The starting design is a 121-residue nanobody that lies against MgrA, an HTH-type transcriptional regulator from Bacillales, using both its CDR loops and its framework face. Every structure and binding effect described here is a computational prediction, with no experimental measurement behind it.

Target sequence: MELNSYFTDIYYYLHPTHEQTISHQSVRILQMIQKEDDVTVSFVSVALKISHNTASEHIKKLVKNGWIIKNRSEQDQRKVYLELTSAGIAVLKENTELDELKLQKALNKLKEDEKTQVIQAFRLLSEAAK

Starting nanobody: QVQLQESGGGLVQAGGSLRLSCAASGRTISDFVLGWYRQAPGKERELVATIGTGGDTYYADSVRGRFTIARDNAKNTVYLQMNSLNPEDTAVYYCNAITVDDDTVDGIQYWGQGTQVTVSS

The predicted pose of the binder on its target:
Amino acid sequence: MELNSYFTDIYYYLHPTHEQTISHQSVRILQMIQKEDDVTVSFVSVALKISHNTASEHIKKLVKNGWIIKNRSEQDQRKVYLELTSAGIAVLKENTELDELKLQKALNKLKEDEKTQVIQAFRLLSEAAK
Amino acid sequence: QVQLQESGGGLVQAGGSLRLSCAASGRTISDFVLGWYRQAPGKERELVATIGTGGDTYYADSVRGRFTIARDNAKNTVYLQMNSLNPEDTAVYYCNAITVDDDTVDGIQYWGQGTQVTVSS
Repeated sequence: MELNSYFTDIYYYLHPTHEQTISHQSVRILQMIQKEDDVTVSFVSVALKISHNTASEHIKKLVKNGWIIKNRSEQDQRKVYLELTSAGIAVLKENTELDELKLQKALNKLKEDEKTQVIQAFRLLSEAAK
Repeated sequence: QVQLQESGGGLVQAGGSLRLSCAASGRTISDFVLGWYRQAPGKERELVATIGTGGDTYYADSVRGRFTIARDNAKNTVYLQMNSLNPEDTAVYYCNAITVDDDTVDGIQYWGQGTQVTVSS
């Protein structure tokens, strides 16, 4: 599919130059908390197809790193949800987004109307993907 | 109750170094994830570095290789060694601490008042 070819080009040329390694599992969990509502340990266990104990161990490590915190639901105080800290948001951005400088440099090669077309095309696909 | 006090900021020439300190009082820092954040004029506060209770560190891409975070539990202090400073590092630097007890829900964050770092060209 032609769109996939363009996507892989974009990622290859514009991805962050990142020397620090965080685990793939950590990124998936942080992104899940960012993208979904009311993420619990059980939610993570189901989504990743891992045991509840294994999910709990991953979450404990993320808490110890200071990337997430646990919050009690105001509506049902027996439920504990996961929330990103400021550090967690920053870590996730650096590990999931295109490099800001590289992206800006690429966009600056475009005419203004071409830049607008690119932004609108990404917006359309982003909305359709939800 | 924890109080955090930053020190060590000031004016430095580009290429220079500074060491920031953050002294904690009220509790020992051994149970905390510690961090440094910074805020330049007209910009949002951004992460600089964190150090977990087990010593694992994370650095923002903009400072990796130049800045080092370290904790000294005996002195109840966290440090930020800043090398190869450039004008883009000019900001107020804030110390941050988060409690990370296995039994803790609704974790508590503490912030210092900040210390100014100015890097001249």

Numbering is sequential along each chain and follows no antibody scheme. In CDR1, Val33 rests on target Asn65 and Gly66. In CDR2, Tyr58 sits among target His18, Gln20, Ile22, Trp67 and Val91 and hydrogen-bonds to target Glu94. Framework Tyr37 and Leu47 together cover target Ser86, Ala87 and Ala90, while framework Asp61 and Arg64 also meet target Glu94. In CDR3, Ile98 and Val100 lie against target Thr85 and Val63, Asp102 forms a salt bridge with target Lys60, and Asp106 bonds to the backbone of target Lys70 and Arg72. Each candidate is made from, and compared with, the baseline, meaning the best design so far.

For Gly52Arg/Tyr58Thr in CDR2, the predicted binding verdict is much worse. Binder Gly52 only grazes target Lys64 in the baseline, whereas Tyr58 covers a broad, partly hydrophobic patch. The candidate cannot be placed reliably, so its contacts are unknown. Arginine may bring unwelcome bulk and positive charge next to a lysine, and threonine may be too small to replace the ring, but the two effects cannot be separated.

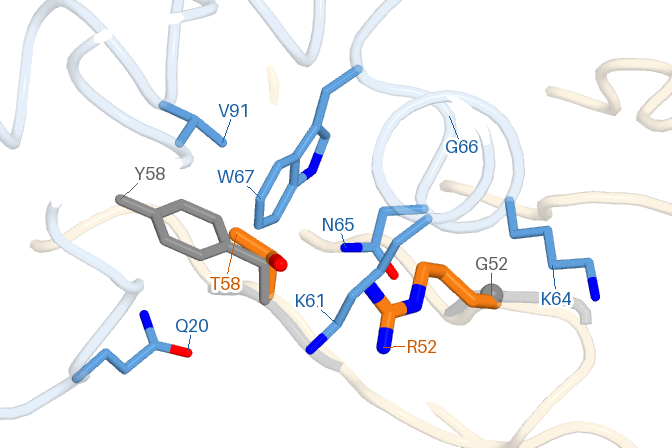
Gly52Arg/Tyr58Thr is laid onto the earlier pose, with old side chains in gray, new ones in orange and target residues, including Lys64, Asn65, Trp67 and Val91, in blue. Throughout, dashed lines are the polar contacts of just the one model drawn; the text follows the consensus of the predictions, so the two can differ.

From Tyr58Phe alone, no real effect on affinity is expected, and tyrosine stays. Removing the hydroxyl removes the hydrogen bond to target Glu94. The ring still lies against target Gln20, Val91 and Glu94, and it exchanges His18, Ile22 and Trp67 for Ala90. This suggests that aromatic packing matters more here than the hydroxyl does.

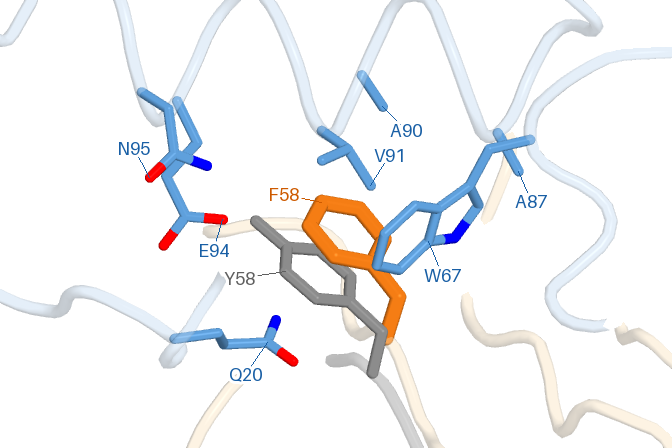
Tyr58Phe is shown with target Gln20, Trp67, Ala90, Val91 and Glu94.

Gly107Leu in CDR3, when placed in the baseline, shifts modelled binding sharply for the worse. The glycine makes only glancing contact with target Lys70, and the leucine candidate has no dependable pose. The loop may need the small size or backbone freedom of glycine to run alongside the target strand, though there are no new contacts to confirm this.

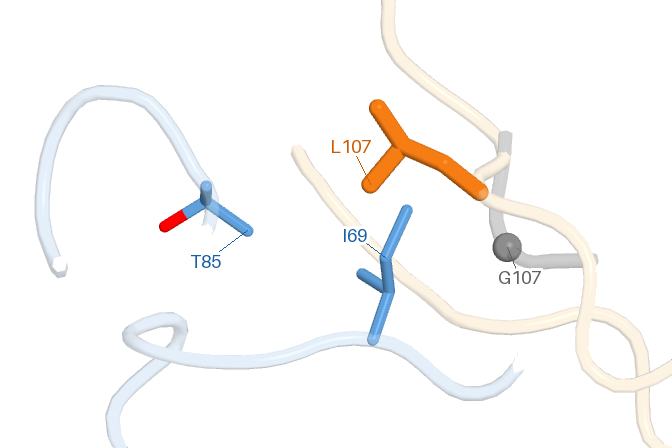
Gly107Leu is overlaid on the earlier pose beside target Ile69 and Thr85.

If Gly54Asp is made in CDR2, binding is predicted to be better. The glycine has no stable partner, whereas the aspartate forms a salt bridge with target Lys61, and binder Asp56 now pairs with the same lysine. Binder Arg64 loses its packing against target Gln20. An added acid plausibly suits this lysine-rich target helix, and Gly54Asp joins the baseline.

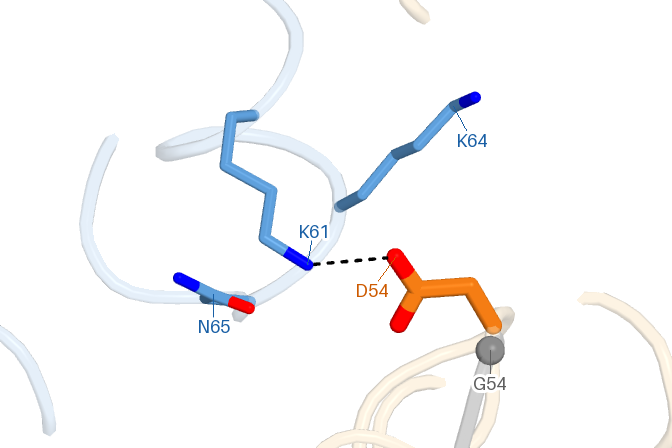
Gly54Asp is shown with target Lys61, Lys64 and Asn65.

It seems from the modelling that Val33Ala in CDR1 is strongly favorable to binding. Valine presses on target Asn65 and Gly66, while alanine only brushes them and Lys64. The gains appear elsewhere: binder Thr50 hydrogen-bonds to target Trp67, binder Tyr37 packs against target Ala87, and binder Val100 reaches target Lys64. A reasonable inference is that valine props the surfaces apart and a smaller side chain lets them settle. The baseline now carries Val33Ala/Gly54Asp.

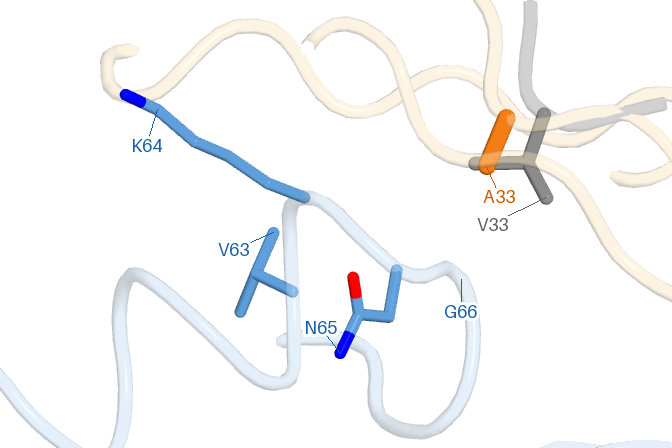
Val33Ala is shown with target Val63, Lys64, Asn65 and Gly66.

Versus that baseline, the CDR2 candidate Thr50Glu/Asp54Glu is predicted to be by far the weaker binder. It alters both the threonine that bonds to target Trp67 and the aspartate that pairs with target Lys61, and no trustworthy pose results. Burying a longer, charged side chain at binder position 50 could be costly. The substitution at 54 keeps the charge but changes its reach, so either may contribute.

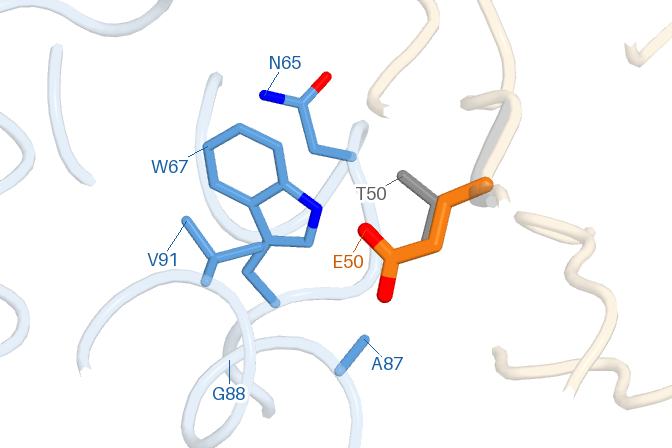
Thr50Glu is overlaid on the earlier pose near target Asn65, Trp67, Ala87 and Val91.

For Thr50Pro/Thr53Val, also in CDR2, the computed binding verdict is worse. Proline touches target Ala87 but has no hydroxyl to bond with target Trp67. Binder Tyr58 also loses its packing against Trp67, as does binder Tyr37 against Ala87. Val53 preserves the backbone hydrogen bond to target Lys64, and binder Asp54 gains a salt bridge to that lysine. The contacts point toward proline as the cause, although it is not tested alone.

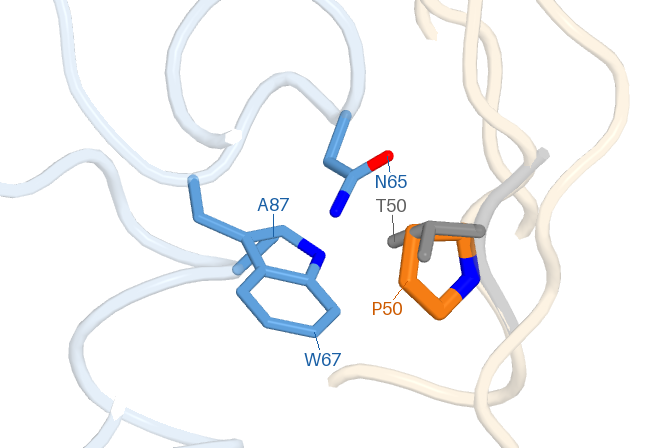
Thr50Pro is shown with target Asn65, Trp67 and Ala87.

From Thr53Ile, little or no effect on affinity is expected, and it is not carried forward. The hydrogen bond to target Lys64 runs between backbones and survives the substitution, which probably explains the tolerance. Isoleucine adds packing against that lysine, while binder Asp54 moves its salt bridge from target Lys61 to Lys64.

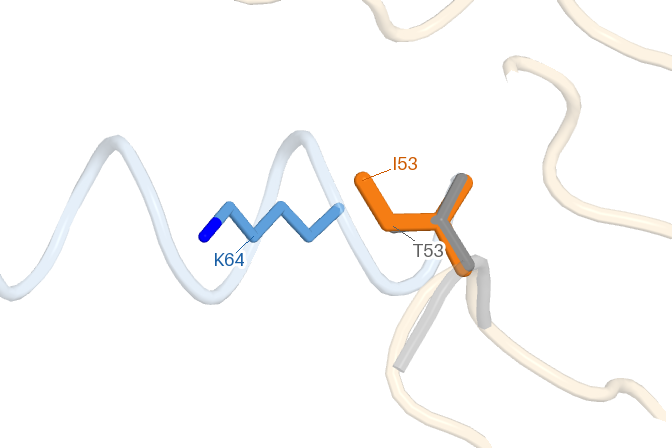
Thr53Ile is shown beside target Lys64.

Asp56Ile in CDR2, when placed in the baseline, shifts predicted binding very unfavorably. The salt bridge to target Lys61 disappears, and isoleucine offers only a light touch on target Asn65. Binder Asp54 loses Lys61 too, and binder Tyr37 no longer packs against target Ala87. New contacts from binder Tyr58 to target Glu94 and from binder Gly107 to target Lys70 do not compensate. The two aspartates may work together to hold Lys61.

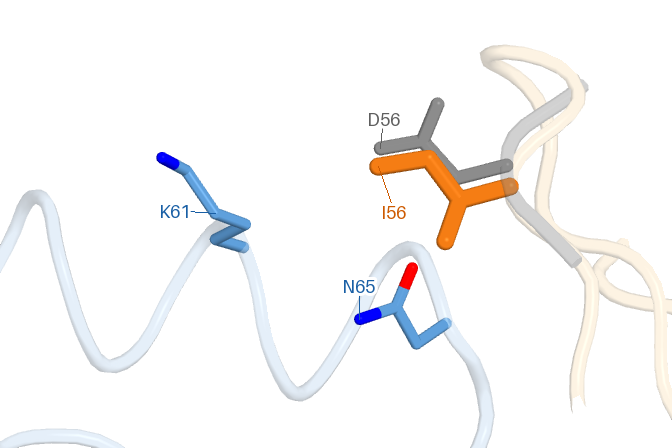
Asp56Ile is shown with target Lys61 and Asn65.

If Gly52Gln is made, binding is expected to be far poorer. Locally it looks like a gain: glycine just skims target Lys64 and Asn65, while glutamine packs against Asn65 and hydrogen-bonds to it. CDR3 also picks up contacts with target Lys70 and Thr85. However, binder Tyr37 and Leu47 lose their packing against target Ala87, and binder Thr50 loses its bond to target Trp67. Bulk at position 52 probably displaces the neighboring binder surface, which would also fit the earlier arginine candidate.

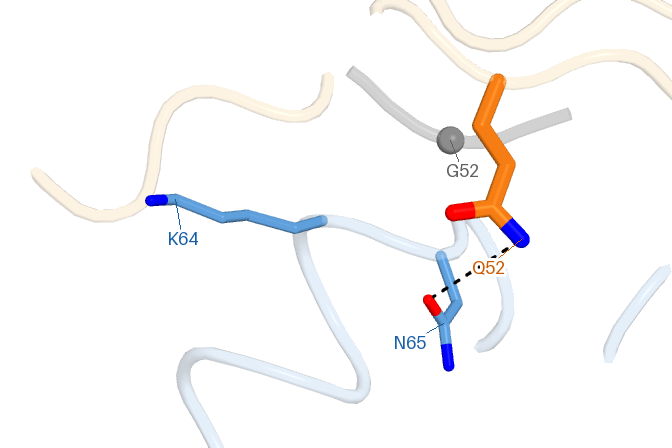
Gly52Gln is shown with target Lys64 and Asn65.

It seems that Asp102Glu in CDR3 is inconsequential for modelled binding, so aspartate stays. Either acid forms the salt bridge with target Lys60, presumably because the flexible lysine accommodates the extra length. Binder Val100 and Val105 lose their packing against target Lys64 and Val80, respectively, at no evident cost.

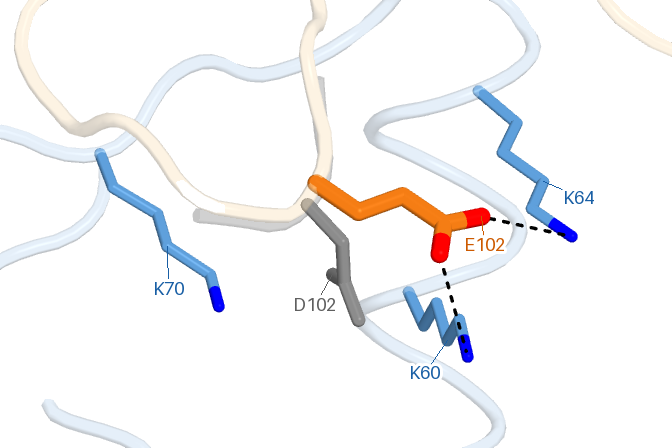
Asp102Glu is shown with target Lys60, Lys64 and Lys70.

Versus the baseline, the CDR3 candidate Ile98Val/Gln109Glu is predicted to be the stronger binder. Valine keeps the contacts isoleucine makes with target Gly66 and Thr85. Where glutamine hardly reaches target Thr85 and Ser86, glutamate lies against both and hydrogen-bonds to the backbone and side chain of Ser86. That serine sits at the start of a helix, where an exposed backbone NH often favors a carboxylate. Binder Trp111 also meets Ser86, binder Gly107 takes over from Asp106 in bonding to the backbone of target Lys70, and binder Val105 leaves target Asn71 and Val80. The glutamate shows the clearer change in contacts, but neither substitution is isolated. Both enter the baseline.

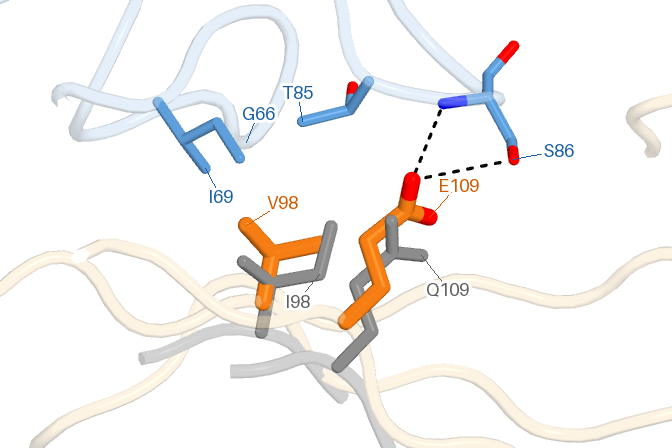
Ile98Val/Gln109Glu is shown with target Gly66, Ile69, Thr85 and Ser86.

For Ala33Ile, the predicted binding verdict is much worse. Isoleucine restores firm packing against target Asn65 and Gly66, which alanine only brushes. Meanwhile, CDR2 loses the links from Thr50 to target Trp67, from Thr53 to target Lys64 and from Asp54 to target Lys61, and binder Tyr58 and Tyr59 gain contact with target Gln20. With valine and isoleucine both faring far worse than alanine, a branched side chain here appears to act as a wedge.

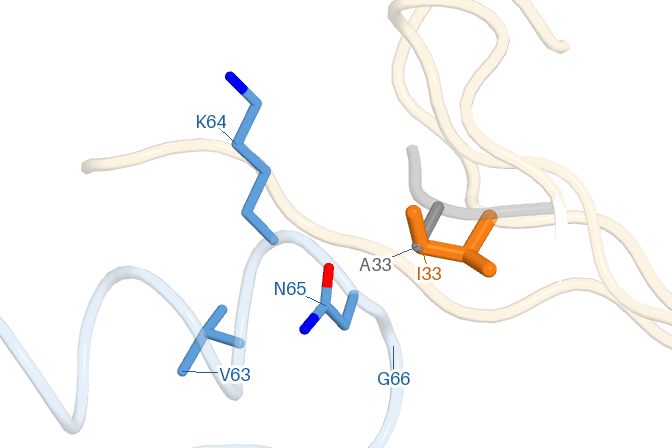
Ala33Ile is shown with target Val63, Lys64, Asn65 and Gly66.

From Val100Ile in CDR3, no appreciable effect on affinity is expected. Both side chains rest on target Val63 and Lys64, and nothing changes elsewhere. The site apparently has room for the extra carbon without rewarding it, so valine remains.

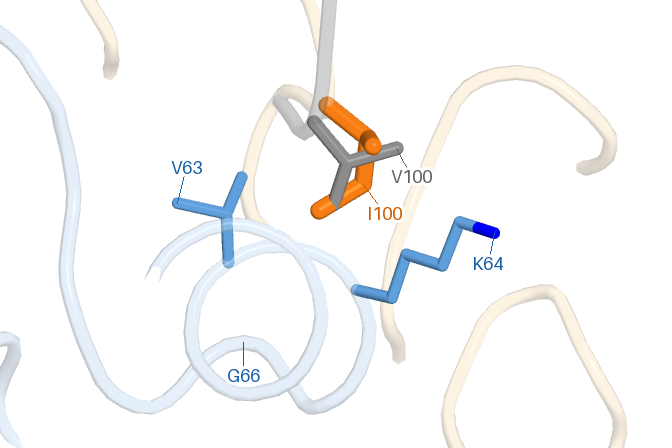
Val100Ile is shown with target Val63, Lys64 and Gly66.

Asp103Gln in CDR3, when placed in the baseline, leaves computed binding about where it was. The aspartate hydrogen-bonds through its backbone to target Arg72, while glutamine has no lasting target contact. That bond therefore seems to contribute little, and the baseline is unchanged.

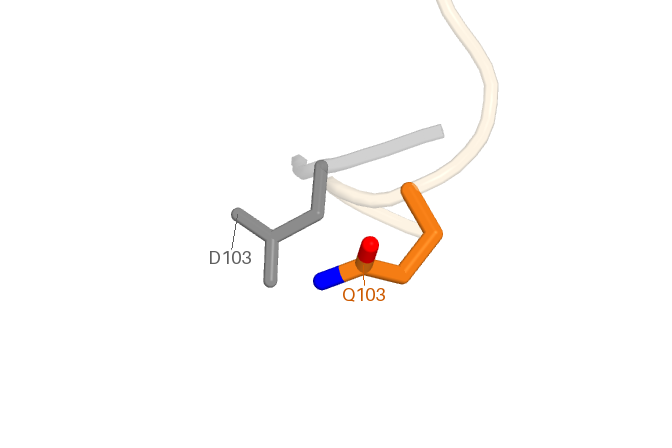
Asp103Gln is shown with no target residue close enough to be drawn.

If Tyr58Asn/Val105Ile is made, binding is predicted to be poorer. Tyrosine packs against target Ile22, Trp67 and Val91 and hydrogen-bonds to target Glu94 and Asn95, whereas asparagine retains only Trp67. Binder Asp61 also loses its packing against target Glu94. In CDR3, isoleucine lies against target Arg72, where valine merely grazes target Lys70. Loss of the ring is the likelier cause, consistent with the phenylalanine and threonine candidates, but the paired substitution leaves this unproven.

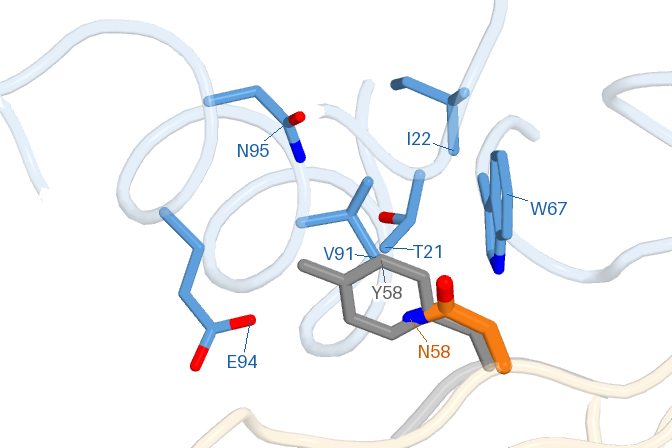
Tyr58Asn is shown with target Ile22, Trp67, Val91, Glu94 and Asn95.

The best design overall is Val33Ala/Gly54Asp/Ile98Val/Gln109Glu. It is predicted to bind far better than the starting nanobody, and its interface is modelled with confidence.

Final sequence: QVQLQESGGGLVQAGGSLRLSCAASGRTISDFALGWYRQAPGKERELVATIGTDGDTYYADSVRGRFTIARDNAKNTVYLQMNSLNPEDTAVYYCNAVTVDDDTVDGIEYWGQGTQVTVSS

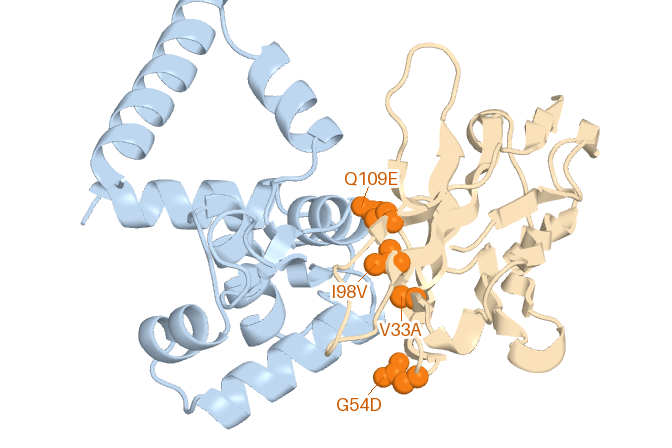
The whole final complex is shown with the target in pale blue, the binder in pale orange and the side chains that differ from the start as orange spheres.

Against this face of MgrA, the predictions favor a binder that stays small opposite target Lys64 to Gly66, with alanine at binder position 33 and glycine at 52. That appears to let binder Thr50 bond to target Trp67 while framework Tyr37 and Leu47 settle around target Ala87. They also favor aspartates at binder positions 54 and 56, facing target Lys61, and an aromatic ring at 58, over the patch around target Val91. In CDR3, they favor Gly107 beside the target strand, and Val98 together with Glu109 near target Thr85 and Ser86. Isoleucine at binder position 53 or 100, glutamate at 102 and glutamine at 103 are tolerated without predicted gain.

The predictions argue against bulk at binder positions 33, 52 and 107, and against trading the acid at 56 for a hydrophobic side chain. Less certainly, because the evidence comes from paired substitutions, they disfavor glutamate or proline at 50 and small polar residues at 58. An added local contact is best avoided when it costs the surrounding interface its fit.